A valine sits exposed on a helix of our target, the MrpR C-terminal catalytic domain-containing protein from Paenibacillus. With a neighboring leucine and phenylalanine, it forms a hydrophobic patch bordered by charged side chains, and we follow a 67-residue minibinder that lays two helices across it.

The target sequence is: MDIRTLEKIQKIESQCVNPQDAVIIRLLLEGIEANELVNIKSEALDIKNQLLTVLDSSGMKRQVPVTKRCAEIFQSAVLQTNYVIHNGSSTNKPISVHLRNSDHLIKVSLEDFVANQSMIRELESVVLRTIYMRLRRLSELFRTPELTHLTTEKFESKELVYA

The starting binder is: MSKKEKILKKMKELKAEKELFAKIFKEYMKLYGEGNKEFRERFNKLMRLLVKNYKQDMKELEEELNA

None of these binders has been made or assayed, so every structure and outcome is computed.

That valine is V114. At the start, the binder's F21, F25 and L50 gather around it, and N53 hydrogen-bonds to its backbone. To one side, binder Y28 and Y32 meet the target strand running from S96 to H98. Salt bridges join binder E17 to target R100, R42 to target E111, and D57 and E60 to target R121. We compare each variant with the parent, meaning the best design so far.

## Variant 1: F21I

We begin in the first helix with F21I, and the design ranks far better. The phenylalanine lay against target L110, F113 and V114, while isoleucine keeps only F113. Binder I24 also loses target H98, but L14 and E17 now reach target M119, and E17 meets F113. Perhaps the smaller side chain lets this end of the helix settle closer. We carry F21I forward.

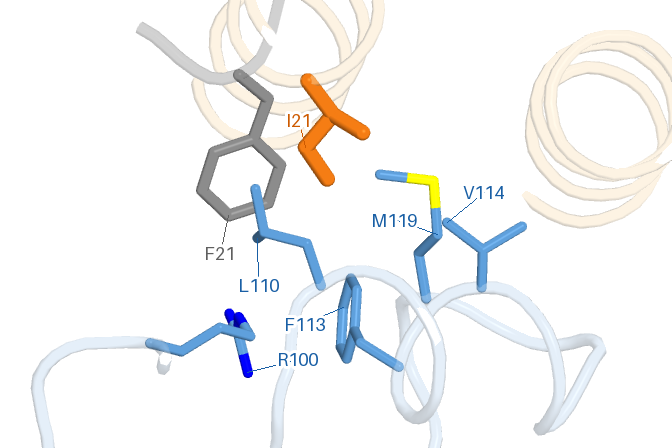
F21I is shown near target L110, F113, V114 and M119, with the old side chain gray, the new one orange and target residues blue. Here and below, any dashes link polar atoms that lie close in one sampled model; some don't hold up in repeat predictions, and the text doesn't count them.

## Variant 2: N53Y

With N53Y, in the second helix, predicted affinity falls sharply. Asparagine hydrogen-bonds to the backbone of target V114 and rests against Q117. Tyrosine keeps the Q117 contact but gives up the bond, and binder L31 loses a backbone hydrogen bond to target K93. A short amide seems to fit where a long ring cannot place its polar group.

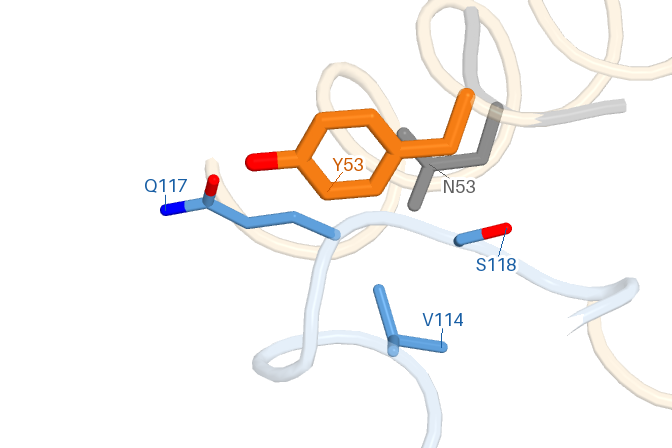
N53Y is shown with target V114, Q117 and S118.

## Variant 3: K18M and Y28D

Next we pair K18M with Y28D in the first helix, and the result ranks far lower. In the parent, K18 touches target M119, while Y28 lies on V97 and H98 and hydrogen-bonds to the histidine's backbone and side chain. Aspartate is probably too short to do the same, but the variant has no reliable placement, and either swap could be responsible.

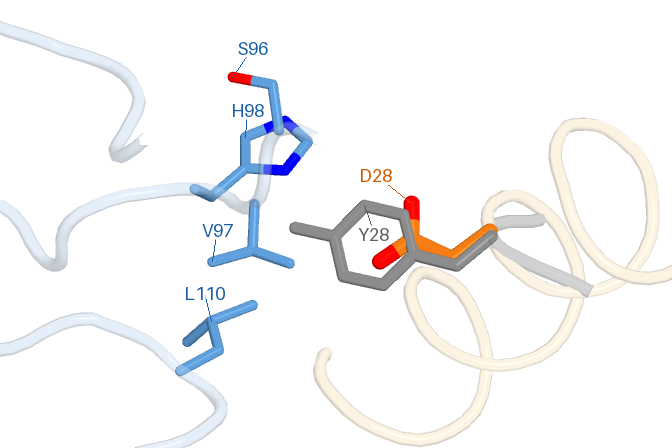
Y28D is overlaid on the parent's pose beside target S96, V97, H98 and L110.

## Variant 4: K18Q

K18Q alone is strongly disfavored by the calculation. The parent's lysine leans on target M119, and with glutamine no dependable pose emerges. The swap shortens the side chain and removes a positive charge, yet that modest contact does not explain so large a drop.

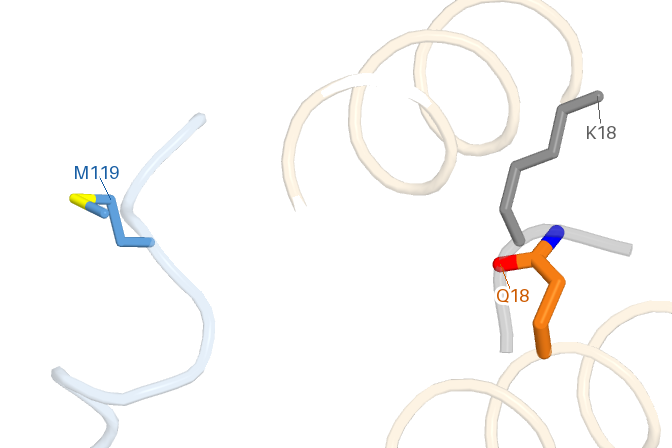
K18Q appears next to target M119.

## Variant 5: Y28L

The single swap Y28L ranks far worse, leaving the binder's position uncertain. Leucine is still hydrophobic, but it lacks both the flat ring that covers target V97 and H98 and the hydroxyl that bonds to H98. We can infer that, in this parent, a greasy side chain alone does not replace those interactions.

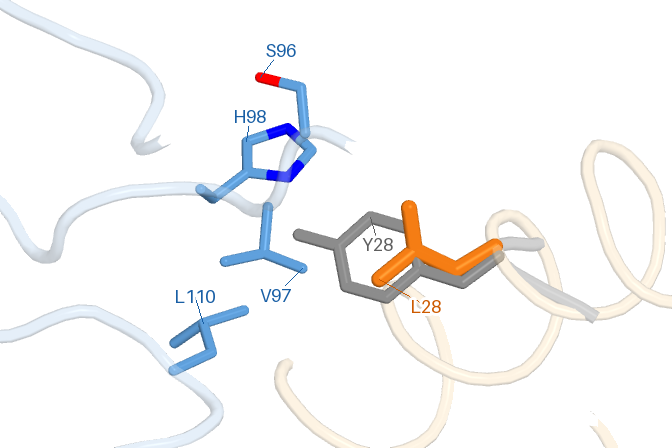
Y28L is laid onto the parent's pose near target S96, V97, H98 and L110.

## Variant 6: D57L

Toward the end of the second helix we make D57L, and predicted affinity drops steeply. In the current parent, aspartate hydrogen-bonds to target S118 and the backbone of M119, and nestles against S118 and I120. The variant cannot be placed with confidence. Leucine makes no side-chain hydrogen bonds, so it would likely leave polar groups on this loop without a partner.

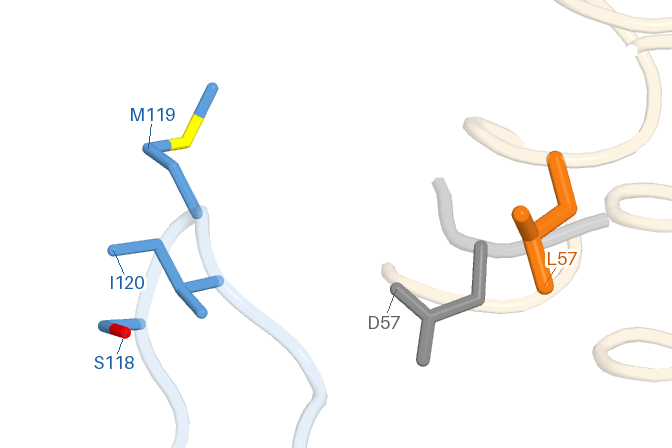
D57L is drawn with target S118, M119 and I120.

## Variant 7: L46F and L50G

Together, L46F and L50G rank much lower. Both second-helix leucines touch target V114 in the parent, with L46 also meeting E111 and L50 meeting M119. Phenylalanine may crowd the surface, while glycine removes a side chain and tends to destabilize helices. We have no trustworthy pose and cannot separate these effects.

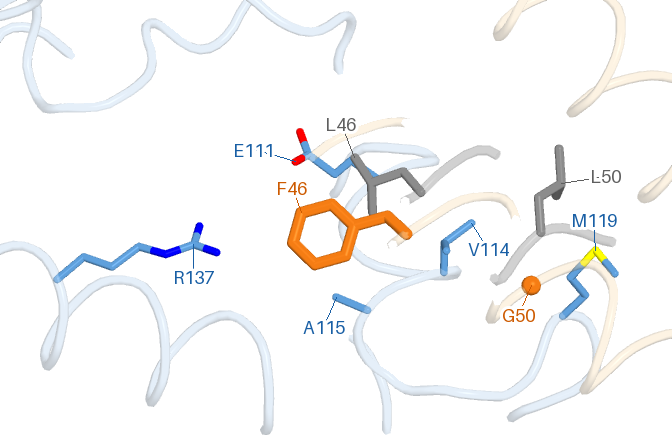
L46F and L50G are shown among target E111, V114, A115 and M119.

## Variant 8: L50I

The calculation heavily disfavors L50I and settles on no convincing complex. Isoleucine is the same size as leucine but branches closer to the backbone. That suggests the fit against target V114 and M119 depends on shape as well as hydrophobicity, although isoleucine's weaker preference for helices could contribute.

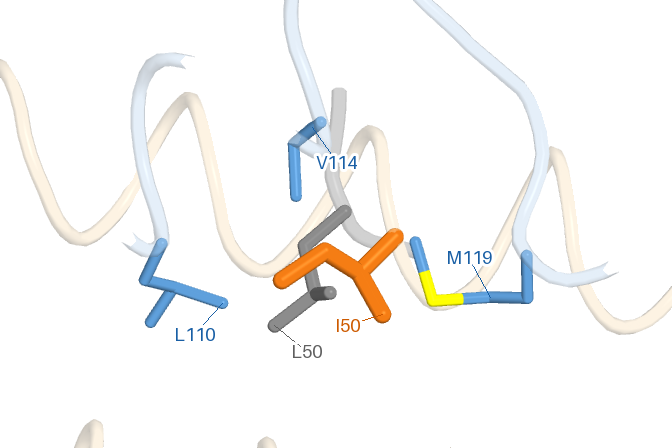
L50I appears with target L110, V114 and M119.

## Variant 9: F25V and L50H

Changing both helices at once, with F25V and L50H, gives a design that ranks far worse. In the parent, F25 covers target L110 and V114, and L50 covers V114 and M119. Valine has less reach and histidine is more polar, so either might spoil the hydrophobic packing. The modelled complex is too uncertain to tell us more.

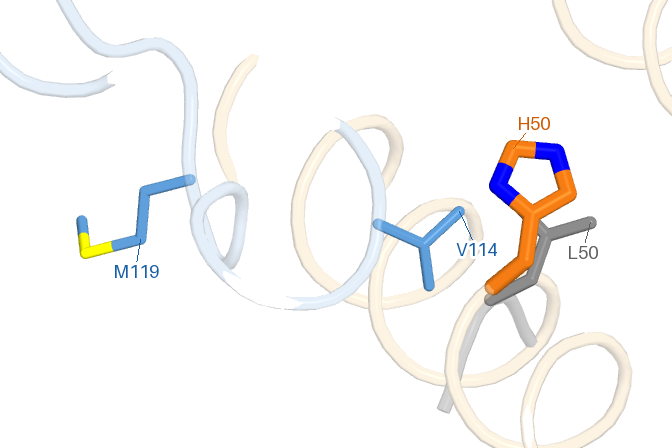
L50H is shown beside target V114 and M119.

## Variant 10: N36H and N53S

Predicted affinity falls a long way with N36H and N53S, and no clear pose results. N36, in the binder's connecting loop, only grazes target I95, whereas N53 bonds to the V114 backbone and touches Q117. Serine may be too short to keep that bond, which would fit the N53Y result, but we cannot rule out the loop swap.

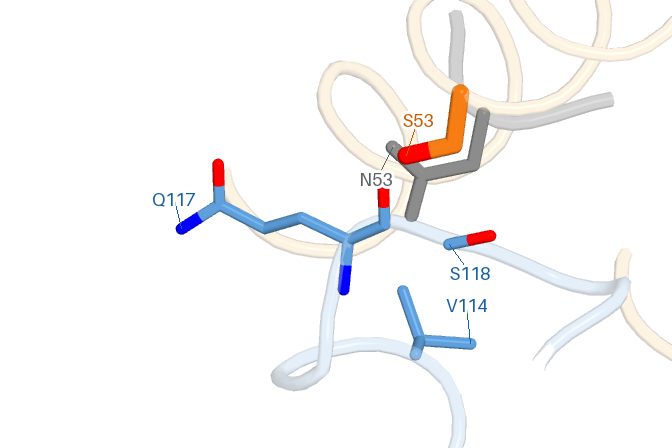
N53S is drawn near target V114, Q117 and S118.

## Variant 11: Y28F and N36D

Now we combine Y28F with N36D, and the pair ranks far lower. Phenylalanine keeps the ring that lies on target V97 and H98 but cannot hydrogen-bond to H98. Aspartate adds a negative charge near target I95. The missing hydroxyl is a plausible cause, though paired swaps and an unresolved pose leave that open.

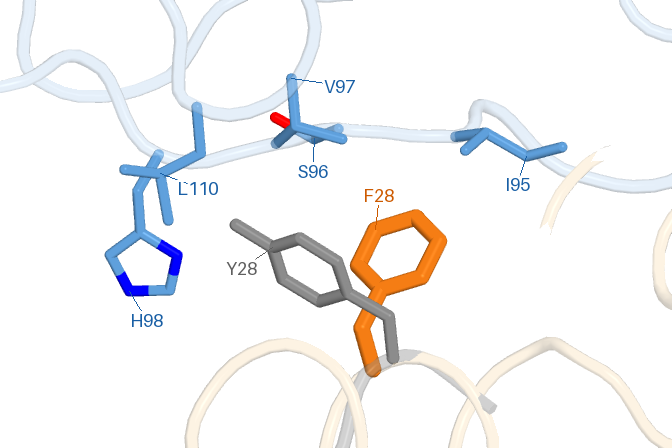
Y28F is superimposed on the parent's pose along target I95, S96, V97 and H98.

## Variant 12: F25Y

F25Y ranks much worse than the parent. It adds only a hydroxyl to the ring that sits on target L110 and V114, and the binder no longer docks convincingly. Burying a hydroxyl is costly without a hydrogen-bond partner, and those nonpolar side chains offer none, which may explain the loss.

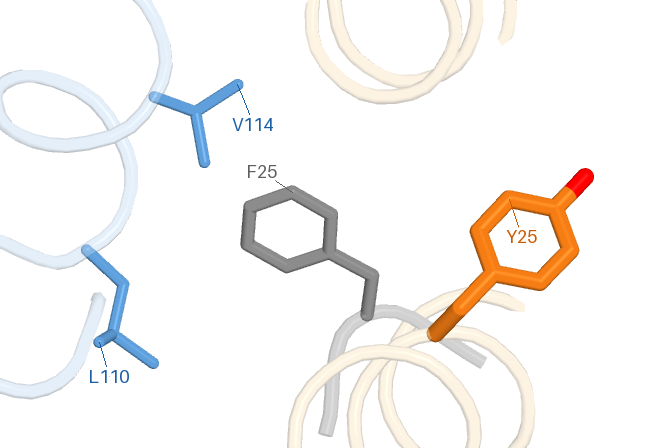
F25Y is overlaid on the parent's pose against target L110 and V114.

## Variant 13: Y28K and Q56R

With Y28K and Q56R, predicted affinity rises. Position 28 gives up target V97 and H98 and forms a salt bridge with E111, something aspartate, leucine and phenylalanine could not offer. In the second helix, Q56 had no consistent partner, but arginine hydrogen-bonds to the backbone of target Q117 and lies against R121, despite their like charges.

The binder also shifts. Its I24 gains target H98, F25 gains E111 and Y32 gains P94, while L14 leaves M119 and I120, and E17 leaves F113. The new interactions apparently outweigh the old, though neither swap can take the credit alone. We keep both, alongside F21I, in the new parent.

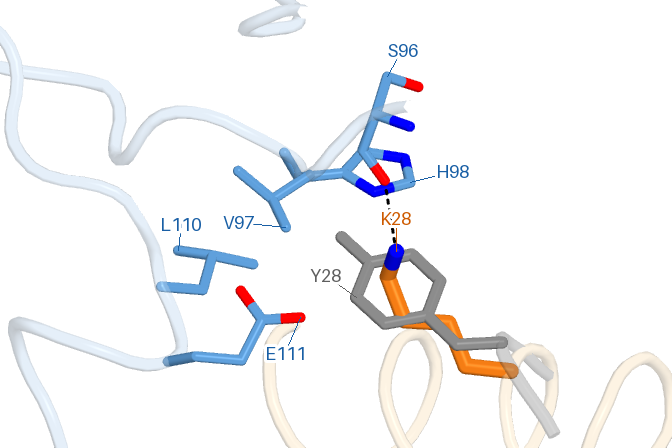
Y28K is shown with target V97, H98, L110 and E111.

## Variant 14: K28L and F43M

On this parent, K28L with F43M ranks lower. Leucine trades the salt bridge to target E111 for contact with V97, and methionine, in the second helix, only brushes E111 where phenylalanine rested on it. Binder Y32 moves from target P94 to I95 and the S96 backbone, and D57 loses its bond to Q117. Both swaps loosen contact with E111, a likely reason for the decline.

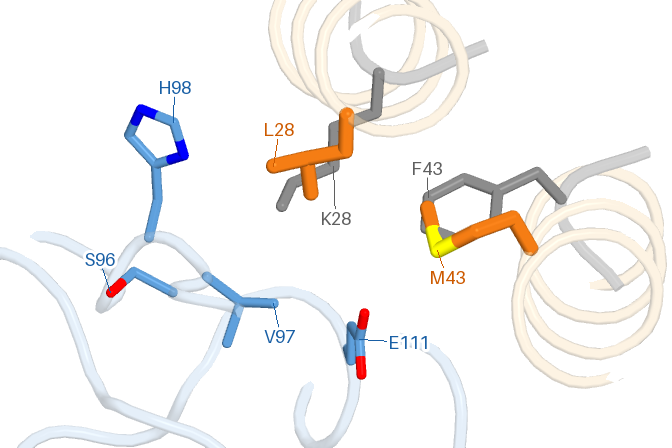
K28L and F43M appear near target S96, V97, H98 and E111.

## Variant 15: N53Y

We return to N53Y in the shifted pose, and again it is strongly disfavored by the calculation. Tyrosine touches target Q117 in place of S118 and forfeits the bond to the V114 backbone. The salt bridge from binder K28 to target E111 goes too. Losing the same backbone bond in two parents strengthens the case that it matters.

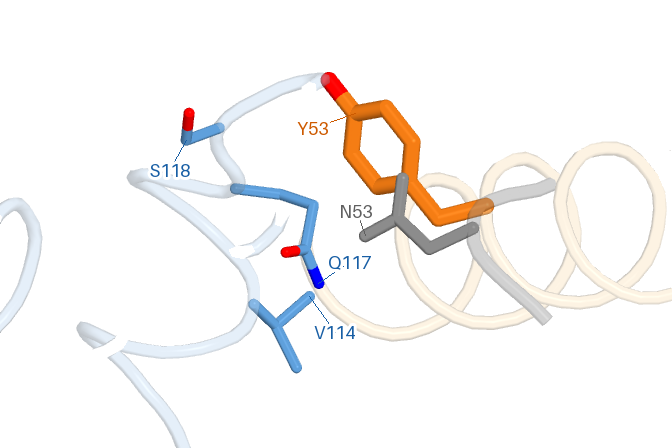
N53Y is drawn beside target V114, Q117 and S118.

## Variant 16: F39V and F43W

F39V and F43W, early in the second helix, leave the ranking about the same. Valine lets go of target P94 and only skims I95, while tryptophan reaches V97 and both touches and hydrogen-bonds to E111. Binder Y32 moves toward target I95 and S96, K28 loses its salt bridge, and L46 loses V114. Gains and losses may simply cancel, and we keep the parent.

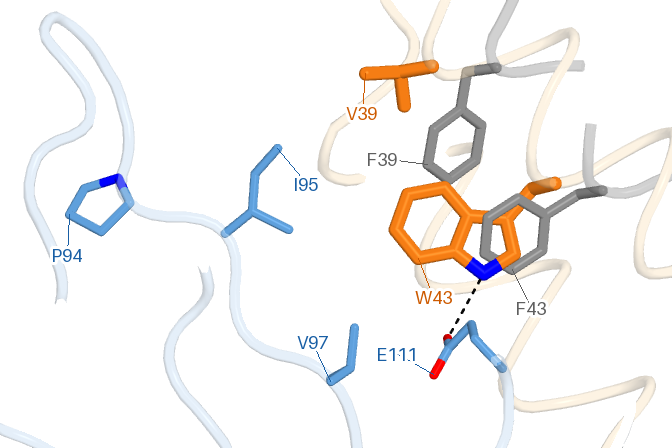
F39V and F43W are shown with target P94, I95, V97 and E111.

## Variant 17: E17A and R56K

The pair E17A and R56K ranks far worse, with no credible bound arrangement. Alanine removes the first helix's salt bridge to target R100. Lysine keeps the charge at position 56 but lacks arginine's broad, flat tip, which may suit the Q117 backbone and R121. Either loss could matter.

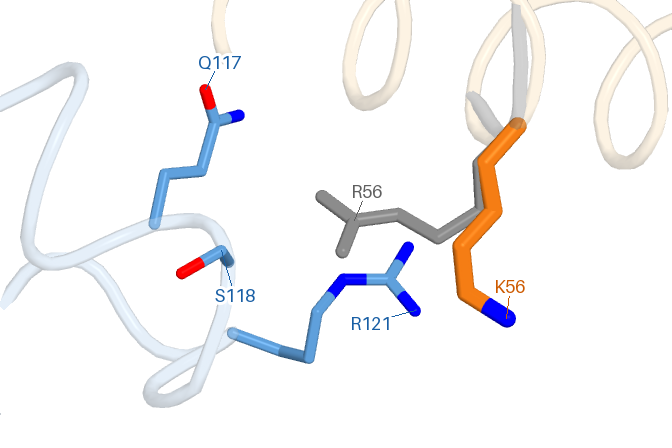
R56K is laid onto the parent's pose near target Q117, S118 and R121.

## Variant 18: E17T

With E17T alone, predicted affinity falls sharply, and the binder's placement becomes uncertain. Threonine is short and uncharged, so it cannot replace glutamate's salt bridge to target R100. Losing that charge pair could account for both this result and the preceding one, though R56K remains untested by itself.

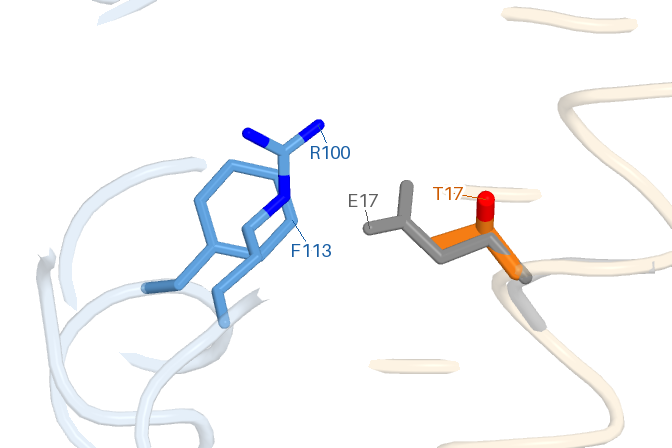
E17T appears with target R100 and F113.

## What the target wants

The best design overall is variant 13, which carries F21I, Y28K and Q56R. It ranks far better than the start, and its interface is predicted with confidence.

Its sequence is: MSKKEKILKKMKELKAEKELIAKIFKEKMKLYGEGNKEFRERFNKLMRLLVKNYKRDMKELEEELNA

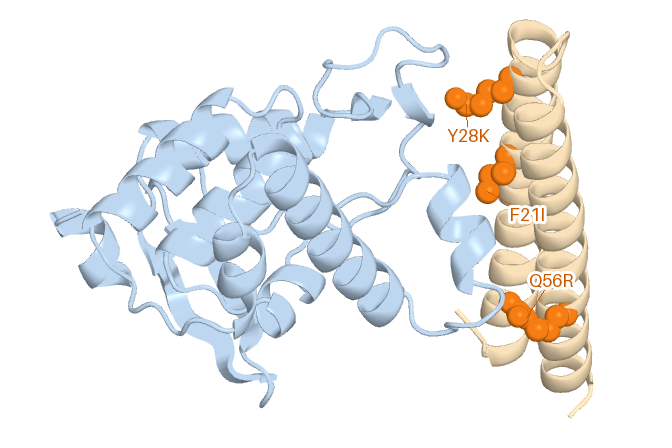
The whole final complex is shown with the target pale blue, the binder pale orange and the side chains changed by F21I, Y28K and Q56R as orange spheres.

The predictions favor a closely fitted hydrophobic center over target L110, F113 and V114, supplied by binder I21, I24, F25, L46 and L50. They prefer isoleucine to phenylalanine at 21, a ring without a hydroxyl at 25, and leucine at 50.

Around that center, they favor polar side chains matched to their partners: glutamate at 17 for target R100, asparagine at 53 for the V114 backbone, and aspartate at 57 for the stretch from Q117 to R121, where binder E60 also pairs with the arginine. Lysine at 28, facing target E111, and arginine at 56, reaching the Q117 backbone, are favored as a pair. Binder positions 39 and 43 show some latitude, at least when changed together.

The calculations argue against extra polarity or altered branching at 25 and 50, a bulky ring at 53, and replacing K18 with glutamine. They also disfavor stripping the charged or hydrogen-bonding groups from positions 17, 28 and 57 without supplying a new interaction.